# A nanobody against the helical face of a Bacillus DUF3219 protein

This site asks a binder to cover greasy side chains without stranding the polar groups mixed in among them. On this mostly helical surface of a Bacillus DUF3219 family protein, leucines, isoleucines and aromatic rings lie beside amides and carboxylates, which need partners if they lose contact with water. Nothing here is measured in a lab: the structures and the effect of every change are computed.

Target sequence: MALHDTDKIDLVSTDNNNEDIVYLTIFDALDWEDEGEHTLLLQDKINTYLTFIENGEIYDTVPELIGKAKFVIRVIAKHELNEYGTQFYHLVRDQLHGAGYGLQFNQRTPNNN

Starting nanobody (VHH): QVQLQESGGGLVQAGGSLRLSCAASGNIVLARGFGWYRQAPGKERELVAGITIRGSTNYADSVKGRFTISRDNAKNTVYLQMNSLKPEDTAVYYCAVAIHAGEGGGGSKLYWGQGTQVTVSS

Co-folded model of the target and the binder:
């Protein structure tokens, strides 16, 4: 799964401790050398994920999610954020909250398997 | 708060040109796309042109080949270049941005500008 596949959903899962929470996960392997391209891909991918929820396709694909209360976009990133990436995610979190969505960012460590 | 401000309208003779601008303020980082709509007196508001974040465009049949929508990502500004204007193009033109409405909201929510008058005299 790659961030360049902006028309695809990488992973859908539920929270182990709260089954009402649904994670839609983006795997982000890009570093922040090309900040403009990186954020454009993230914008596209996030919009794909939100459309998947809002048009009901998620329920056609994973019927077990019907009735769930909370959708959270989760980004699992290979590289740490720089200042540009940090500001980008601040704006993303703010806008997602306005639409009732959560945002979670986790950096994957090299030895975390 | 998302706010949109149109400019560039006015009076022009048939065959002339105008360029409309729409400046967006507020957080639009996840906008799905932008559009220009118009509403003539006694008619319903209709889509004239749309542009997605990646730059794909769509036009009403009545304006194809005459109007061009474009976007400056760095300035959060959307433009409508209107060429070969006809009296039938006379309307108030509105800029809109589509933002996700959230689960259960039926898709996108549109945020609108205040509109700018375009009048095309014969």
């Amino acid at each position: 799964m790659a961030l360049h596949d902006t028309d695809k959903i990488d992973l859908v899962s539920t929270d182990n401790n709260n089954e009402d929470i649904v994670y839609l996960t983006i795997f982000d392997a890009l570093d922040w050398e090309d900040e403009g391209e990186h954020t454009l891909l993230l914008q596209d991918k996030i919009n794909t994920y939100l459309t998947f929820i809002e048009n009901g396709e998620i329920y056609d694909t994973v019927p077990e999610l019907i009735g769930k209360a909370k959708f959270v976009i989760r980004v699992i990133a290979k590289h740490e954020l720089n200042e540009y990436g940090t500001q980008f995610y601040h704006l993303v979190r703010d806008q997602l909250h306005g639409a009732g969505y959560g945002l979670q960012f986790n950096q994957r460590t090299p030895n975390n398997n | 708060q998302v706010q949109l401000q149109e400019s560039g309208g006015g009076l022009v003779q048939a065959g002339g040109s105008l360029r409309l601008s729409c400046a967006a303020s507020g957080n639009i980082v996840l906008a799905r796309g932008f559009g220009w709509y118009r509403q003539a007196p006694g008619k319903e508001r209709e889509l004239v042109a749309g542009i997605t974040i990646r730059g794909s465009t769509n036009y009403a049949d009545s304006v194809k080949g005459r109007f061009t929508i474009s976007r400056d990502n760095a300035k959060n500004t959307v433009y409508l270049q209107m060429n070969s204007l006809k009296p039938e193009d006379t309307a108030v033109y509105y800029c809109a941005v589509a933002i996700h409405a959230g689960e259960g909201g039926g898709g996108s929510k549109l945020y609108w500008g205040q509109g700018t008058q375009v009048t095309v005299s014969s």

Numbering runs sequentially along each chain and follows no antibody scheme. At the start, the binder's CDR1 lays V29 and L30 against a patch that includes target I46, F88, L91, V92 and L96. CDR2 reaches target D44, while CDR3 spans target N47, E54 and F71. All mutations are in the binder, and each trial is compared with its parent, the best design up to that point.

## Polar side chains across the binder's loops

Trial 1, N27V+H100I, weakens predicted binding. In the parent, CDR1's N27 hydrogen-bonds to the backbone of target L91, and CDR3's H100 to target N47 and E54. Valine and isoleucine side chains can make none of these bonds, a likely cost, though the variant has no reliable pose and the two effects cannot be separated.

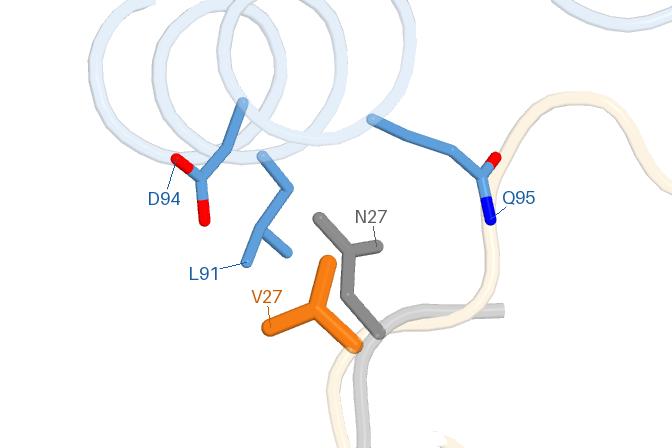
N27V laid onto the parent's pose near target L91, D94 and Q95, with the old side chain gray, the new one orange and target residues blue. In every panel, a dashed line is a polar contact in that particular model; only those that persist from model to model count as bonds in the text.

Computed binding goes down in trial 2, R54H+I99Q. Binder R54 in CDR2 forms a salt bridge with target D44 and rests against L40, whereas I99 in CDR3 only grazes target Q95. The variant cannot be placed with confidence. Histidine is shorter than arginine and mostly neutral, so a lost salt bridge is plausible, but I99Q may contribute.

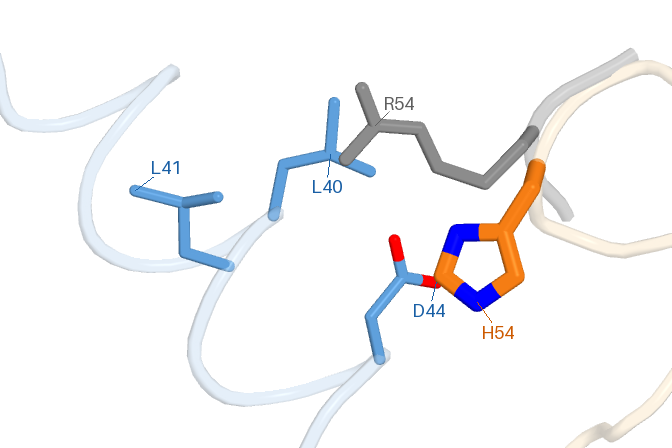
R54H laid onto the parent's pose, with target L40, L41 and D44.

## CDR1 beside target Q43 and N47

Trial 3, A31G, is predicted to destabilize the complex. Binder A31 makes only glancing contact with target N47 and Q95, and the glycine variant has no dependable pose. So little contact hardly explains the loss; glycine may leave the loop too flexible.

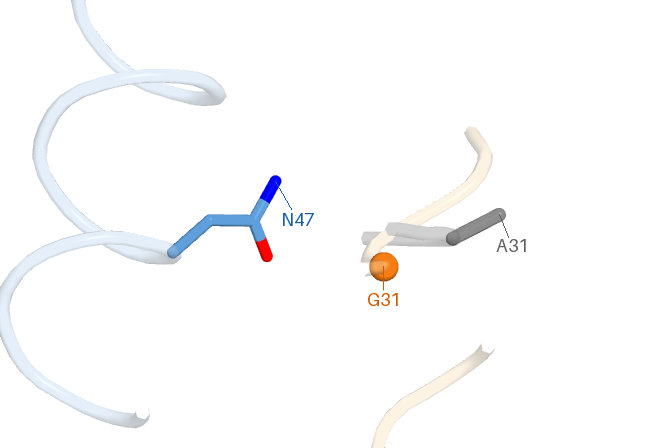
A31G beside target N47.

With V29T+A31Y in trial 4, predicted binding is stronger, and this design becomes the parent. Binder V29 packed against target F88, L91, V92 and Q95, with a backbone hydrogen bond to Q43. T29 keeps that bond and the F88 and L91 contacts, and adds a backbone bond to Q95. Y31 gains a backbone bond to target N47. Since both new bonds use the binder's main chain, the pair may seat the loop better against the target's amides. Neither mutation can take the credit alone.

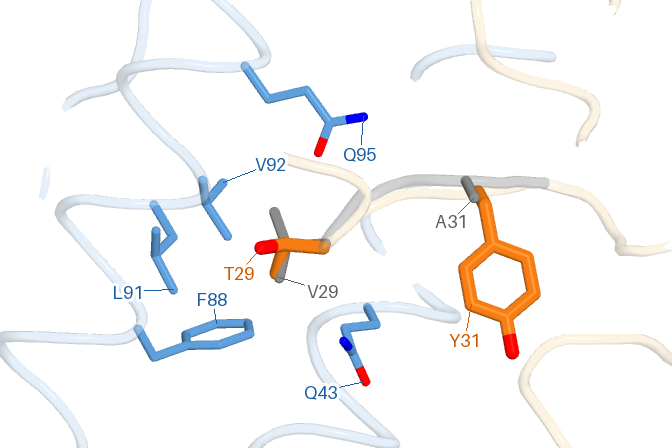
V29T+A31Y, with target Q43, F88, L91, V92 and Q95.

## CDR3 and CDR2 at the margins of the site

Trial 5, A101W, sends computed binding sharply down. Binder A101 in CDR3 just brushes target E54 and A99, and no trustworthy pose emerges with tryptophan. The contacts give no clear cause, but so large a ring may disturb the loop next to binder H100.

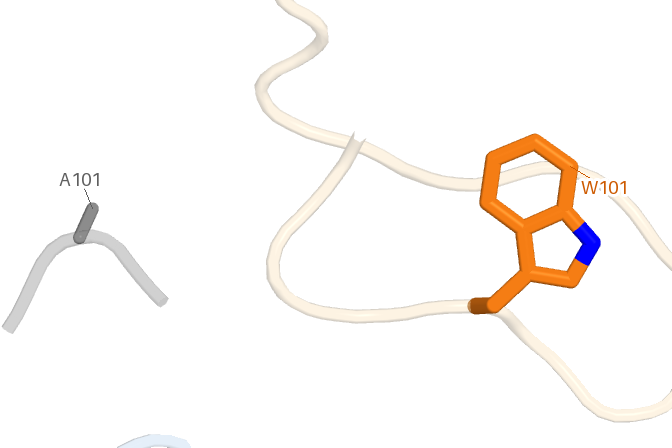
A101W laid onto the parent's pose, with no target residue close enough to be drawn.

Predicted binding is weaker for I99T+G107H in trial 6. Both CDR3 positions are marginal in the parent, with I99 skimming target Q95 and G107 skimming target E54. The variant's placement is uncertain, and these faint contacts do not account for the result. Either change could alter the shape of CDR3.

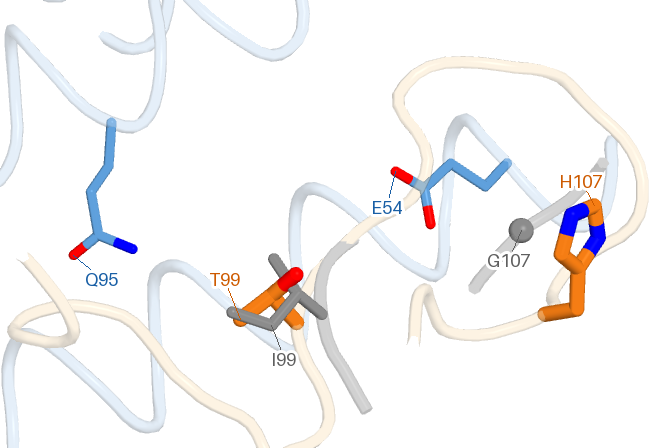
I99T+G107H, with target E54 and Q95.

In trial 7, I53V+I99L is predicted to destabilize the complex greatly, leaving no credible pose. Binder I53 in CDR2 packs against target Q43, and valine offers one carbon less for that contact. Leucine at 99 keeps the size but moves the branch point. All three replacements of I99 accompany losses, but each has a partner mutation, so a need for isoleucine there is unproven.

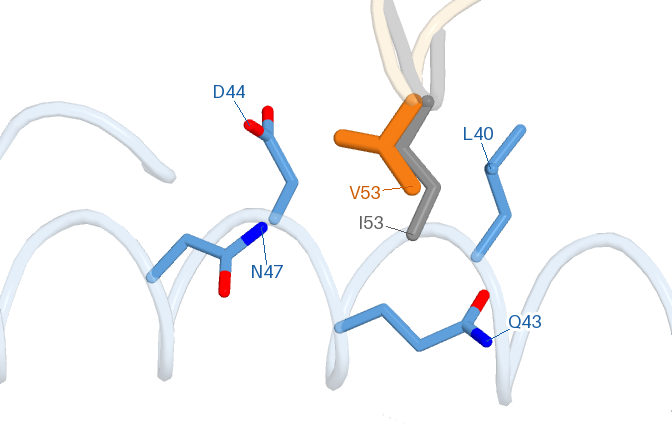
I53V laid onto the parent's pose, with target L40, Q43, D44 and N47.

## The target's carboxylates, D44 and E54

R54K, alone in trial 8, lowers computed binding. The binder's arginine packed against target D44 and formed a salt bridge with it; lysine loses both and makes only faint contact with target D7 and T48. Positive charge alone seems insufficient. Arginine's long reach and flat guanidinium probably suit this carboxylate, which also fits the histidine result.

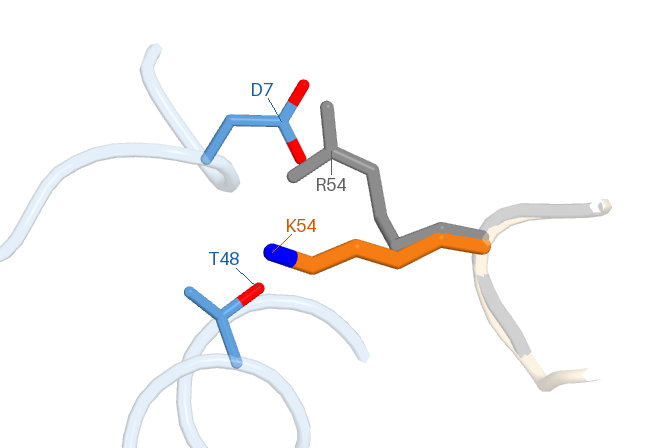
R54K, with the parent laid onto the new pose near target D7 and T48.

Trial 9, H100F+G102E, makes predicted binding much weaker. In the parent, binder H100 hydrogen-bonds to target N47 and E54 and lies against L50, while the backbone of G102 also bonds to E54. The variant finds no settled pose. Phenylalanine keeps a ring but lacks its bonding nitrogens, and glutamate brings a negative charge near target E54. Either could be responsible.

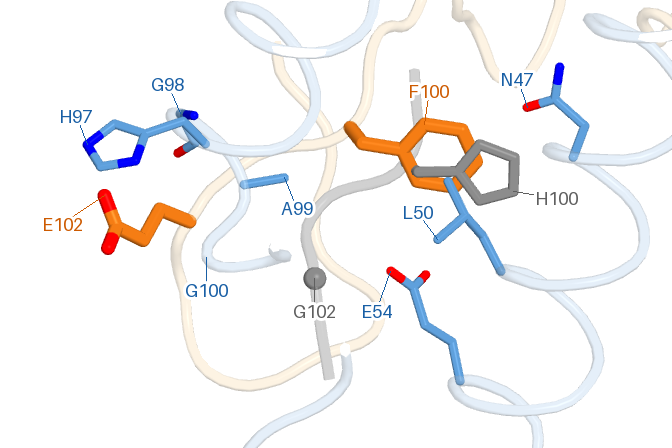
H100F+G102E, with target residues including N47, L50 and E54.

## CDR1 against the target's helices

Computed binding falls steeply with Y31R in trial 10. The only steady target contact of binder Y31 is its backbone bond to N47, which arginine could in principle keep, yet the variant has no reliable pose. The tyrosine side chain may support the loop in a way that a flexible, charged one cannot.

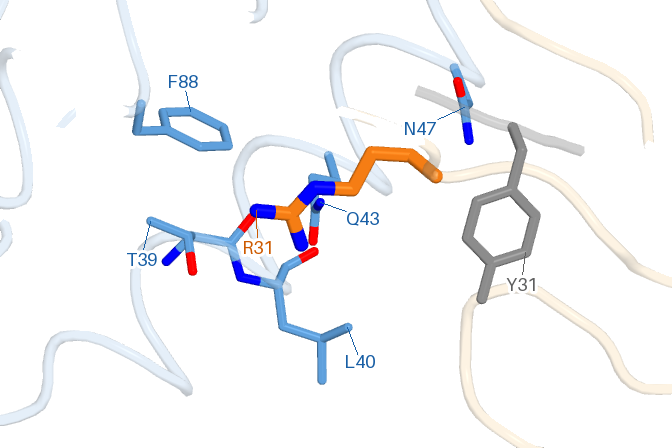
Y31R laid onto the parent's pose, with target T39, L40, Q43, N47 and F88.

Trial 11, L30I, is predicted to stabilize the complex and is carried forward. Binder L30 packed against target Q43, I46, V92, Q95 and L96. Isoleucine retains the first three, along with the backbone bond to Q95. Elsewhere, binder R54 gains a hydrogen bond to target T6, and E103 gains contact with target I53. With less packing at position 30 itself, the benefit may come from a beta-branched side chain adjusting how the whole binder sits.

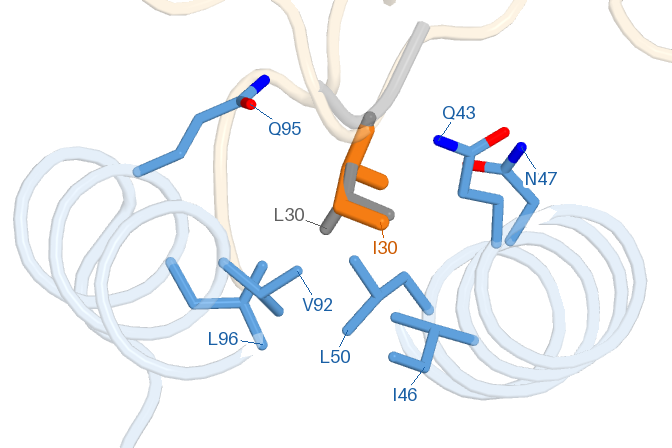
L30I, with target residues including Q43, I46, V92, Q95 and L96.

For Y31T in trial 12, predicted binding is far weaker. Threonine preserves the backbone bond to target N47, but binder T29 loses its backbone bond to target Q43, and R54 loses its bond to T6. The N47 bond is therefore not enough, and these more distant losses suggest that tyrosine helps position the loops.

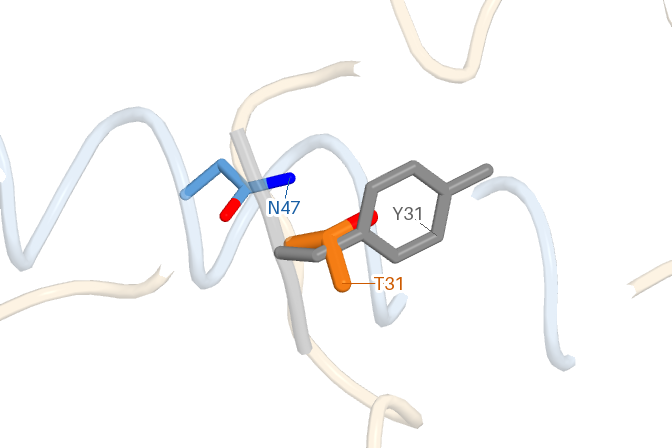
Y31T beside target N47.

## CDR3 at target Y59 and F71, and the CDR1 loop

Trial 13, I28T+E103L, brings a large drop in computed binding. Binder I28 in CDR1 hardly meets target Q95. E103 in CDR3 does more, lying against target I53 and F71, hydrogen-bonding to Y59, and bonding through its backbone to Y101. Leucine cannot make the side-chain bond, but with two mutations and an uncertain pose the cause stays open.

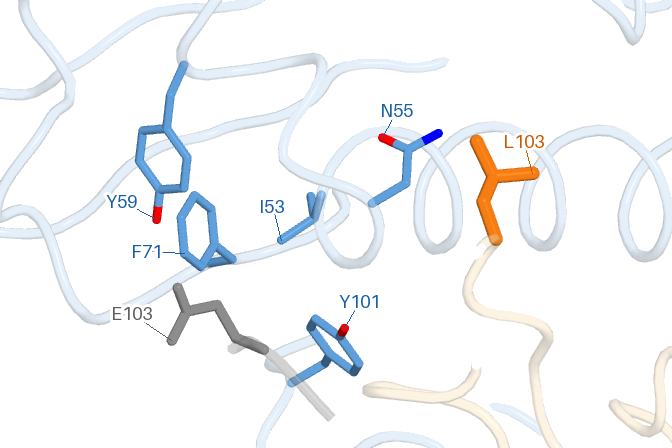
E103L laid onto the parent's pose, with target I53, N55, Y59, F71 and Y101.

I28T+R32K, in trial 14, is predicted to destabilize the complex severely. In the parent, CDR1's R32 forms a salt bridge with target E54; the variant yields no convincing pose. Lysine may miss the geometry of that bridge, as it appears to at binder position 54. However, I28T is common to this loss and the previous one and could contribute to both.

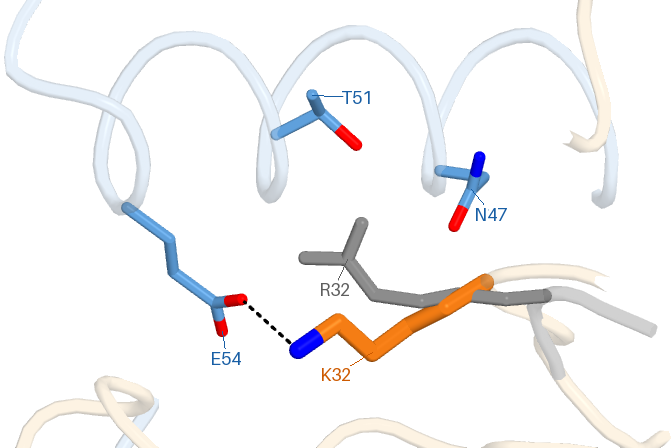
R32K, with target N47, T51 and E54.

Trial 15 tests E103L alone, and predicted binding is much weaker. No dependable pose replaces the glutamate's contacts with target I53, Y59, F71 and Y101. In this parent, then, E103L suffices for a large loss without I28T, perhaps because the hydrogen bond to Y59 helps hold CDR3 in place.

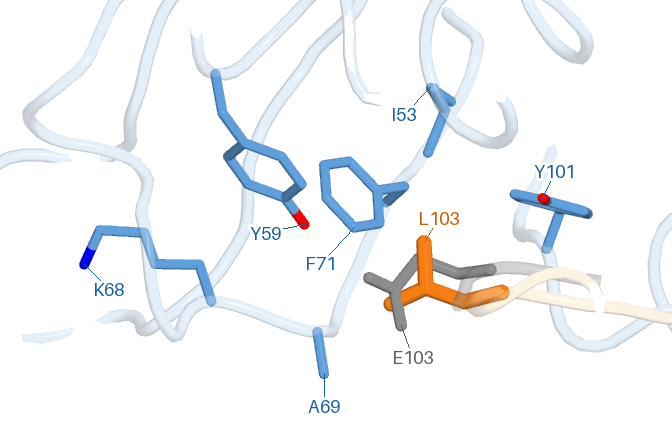
E103L, with target residues including I53, Y59, F71 and Y101.

With Y31L in trial 16, computed binding goes down heavily. The pose is too uncertain to tell whether the backbone bond to target N47 survives. Charged, small polar and aliphatic replacements for binder Y31 all fare badly, suggesting that its ring or hydroxyl has a structural role that the target contacts do not reveal.

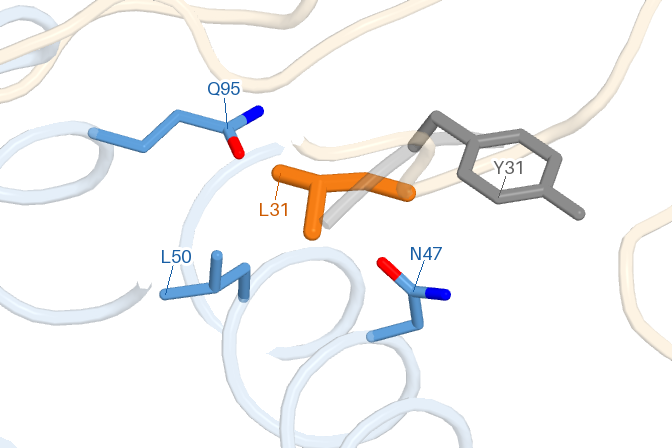
Y31L laid onto the parent's pose, with target N47, L50 and Q95.

In trial 17, A98E+E103L makes predicted binding much stronger, and both mutations are kept. Binder L103 gives up the hydrogen bonds to target Y59 and Y101 and packs against target I53, E54, Y59 and F71, a largely hydrophobic patch that suits leucine. In CDR1, I30 gains packing on target Q95 while T29 loses contact with V92.

Binder position 98 has no steady target contact as either alanine or glutamate, yet A98E is the only difference from trial 15. It may organize CDR3 so that leucine can use the patch, though the contacts do not show how. A98E is never tested alone, so whether L103 improves on glutamate in its presence is unknown.

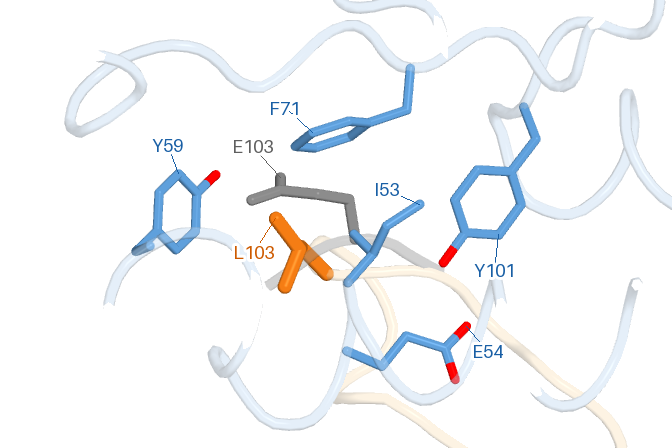
E103L, with target I53, E54, Y59, F71 and Y101.

## The assembled interface

The best design comes from trial 17 and carries V29T+L30I+A31Y+A98E+E103L. Its interface is modelled with confidence, and its predicted binding is much stronger than that of the starting nanobody.

Final sequence: QVQLQESGGGLVQAGGSLRLSCAASGNITIYRGFGWYRQAPGKERELVAGITIRGSTNYADSVKGRFTISRDNAKNTVYLQMNSLKPEDTAVYYCAVEIHAGLGGGGSKLYWGQGTQVTVSS

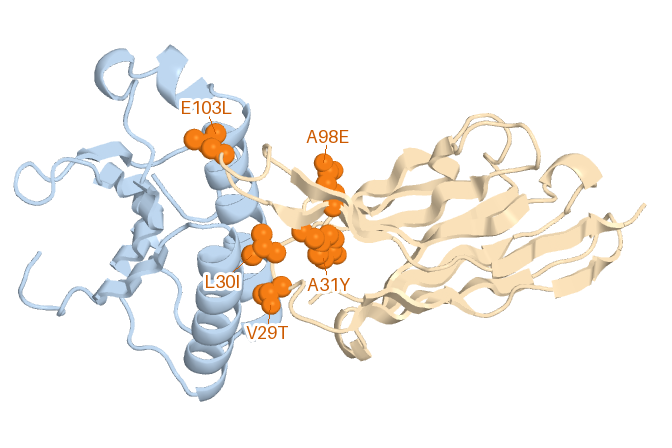
The whole final complex, with the target pale blue, the binder pale orange and side chains that differ from the start as orange spheres.

## What this target asks of a binder

The predictions favor a CDR1 whose backbone bonds to target Q43, N47 and Q95. That loop does best with threonine at 29 against target F88, isoleucine at 30 against I46 and V92, and tyrosine at 31.

Around it, they favor polar side chains matched to their partners. Arginine at binder position 54 suits target D44 and T6. H100 bonding to target N47 and E54, G102 to E54, and N27 to the L91 backbone are also worth keeping, as are R32 and the binder's I53, although all of these are changed only in pairs. At target I53, Y59 and F71, leucine at binder position 103 is favored when glutamate occupies 98.

The predictions argue against E103L by itself, lysine at 54, tryptophan at 101, and glycine, arginine, threonine or leucine at 31. They also caution against treating a position as free because it makes little contact, since binder residues 31, 98 and 101 each shift computed binding a long way.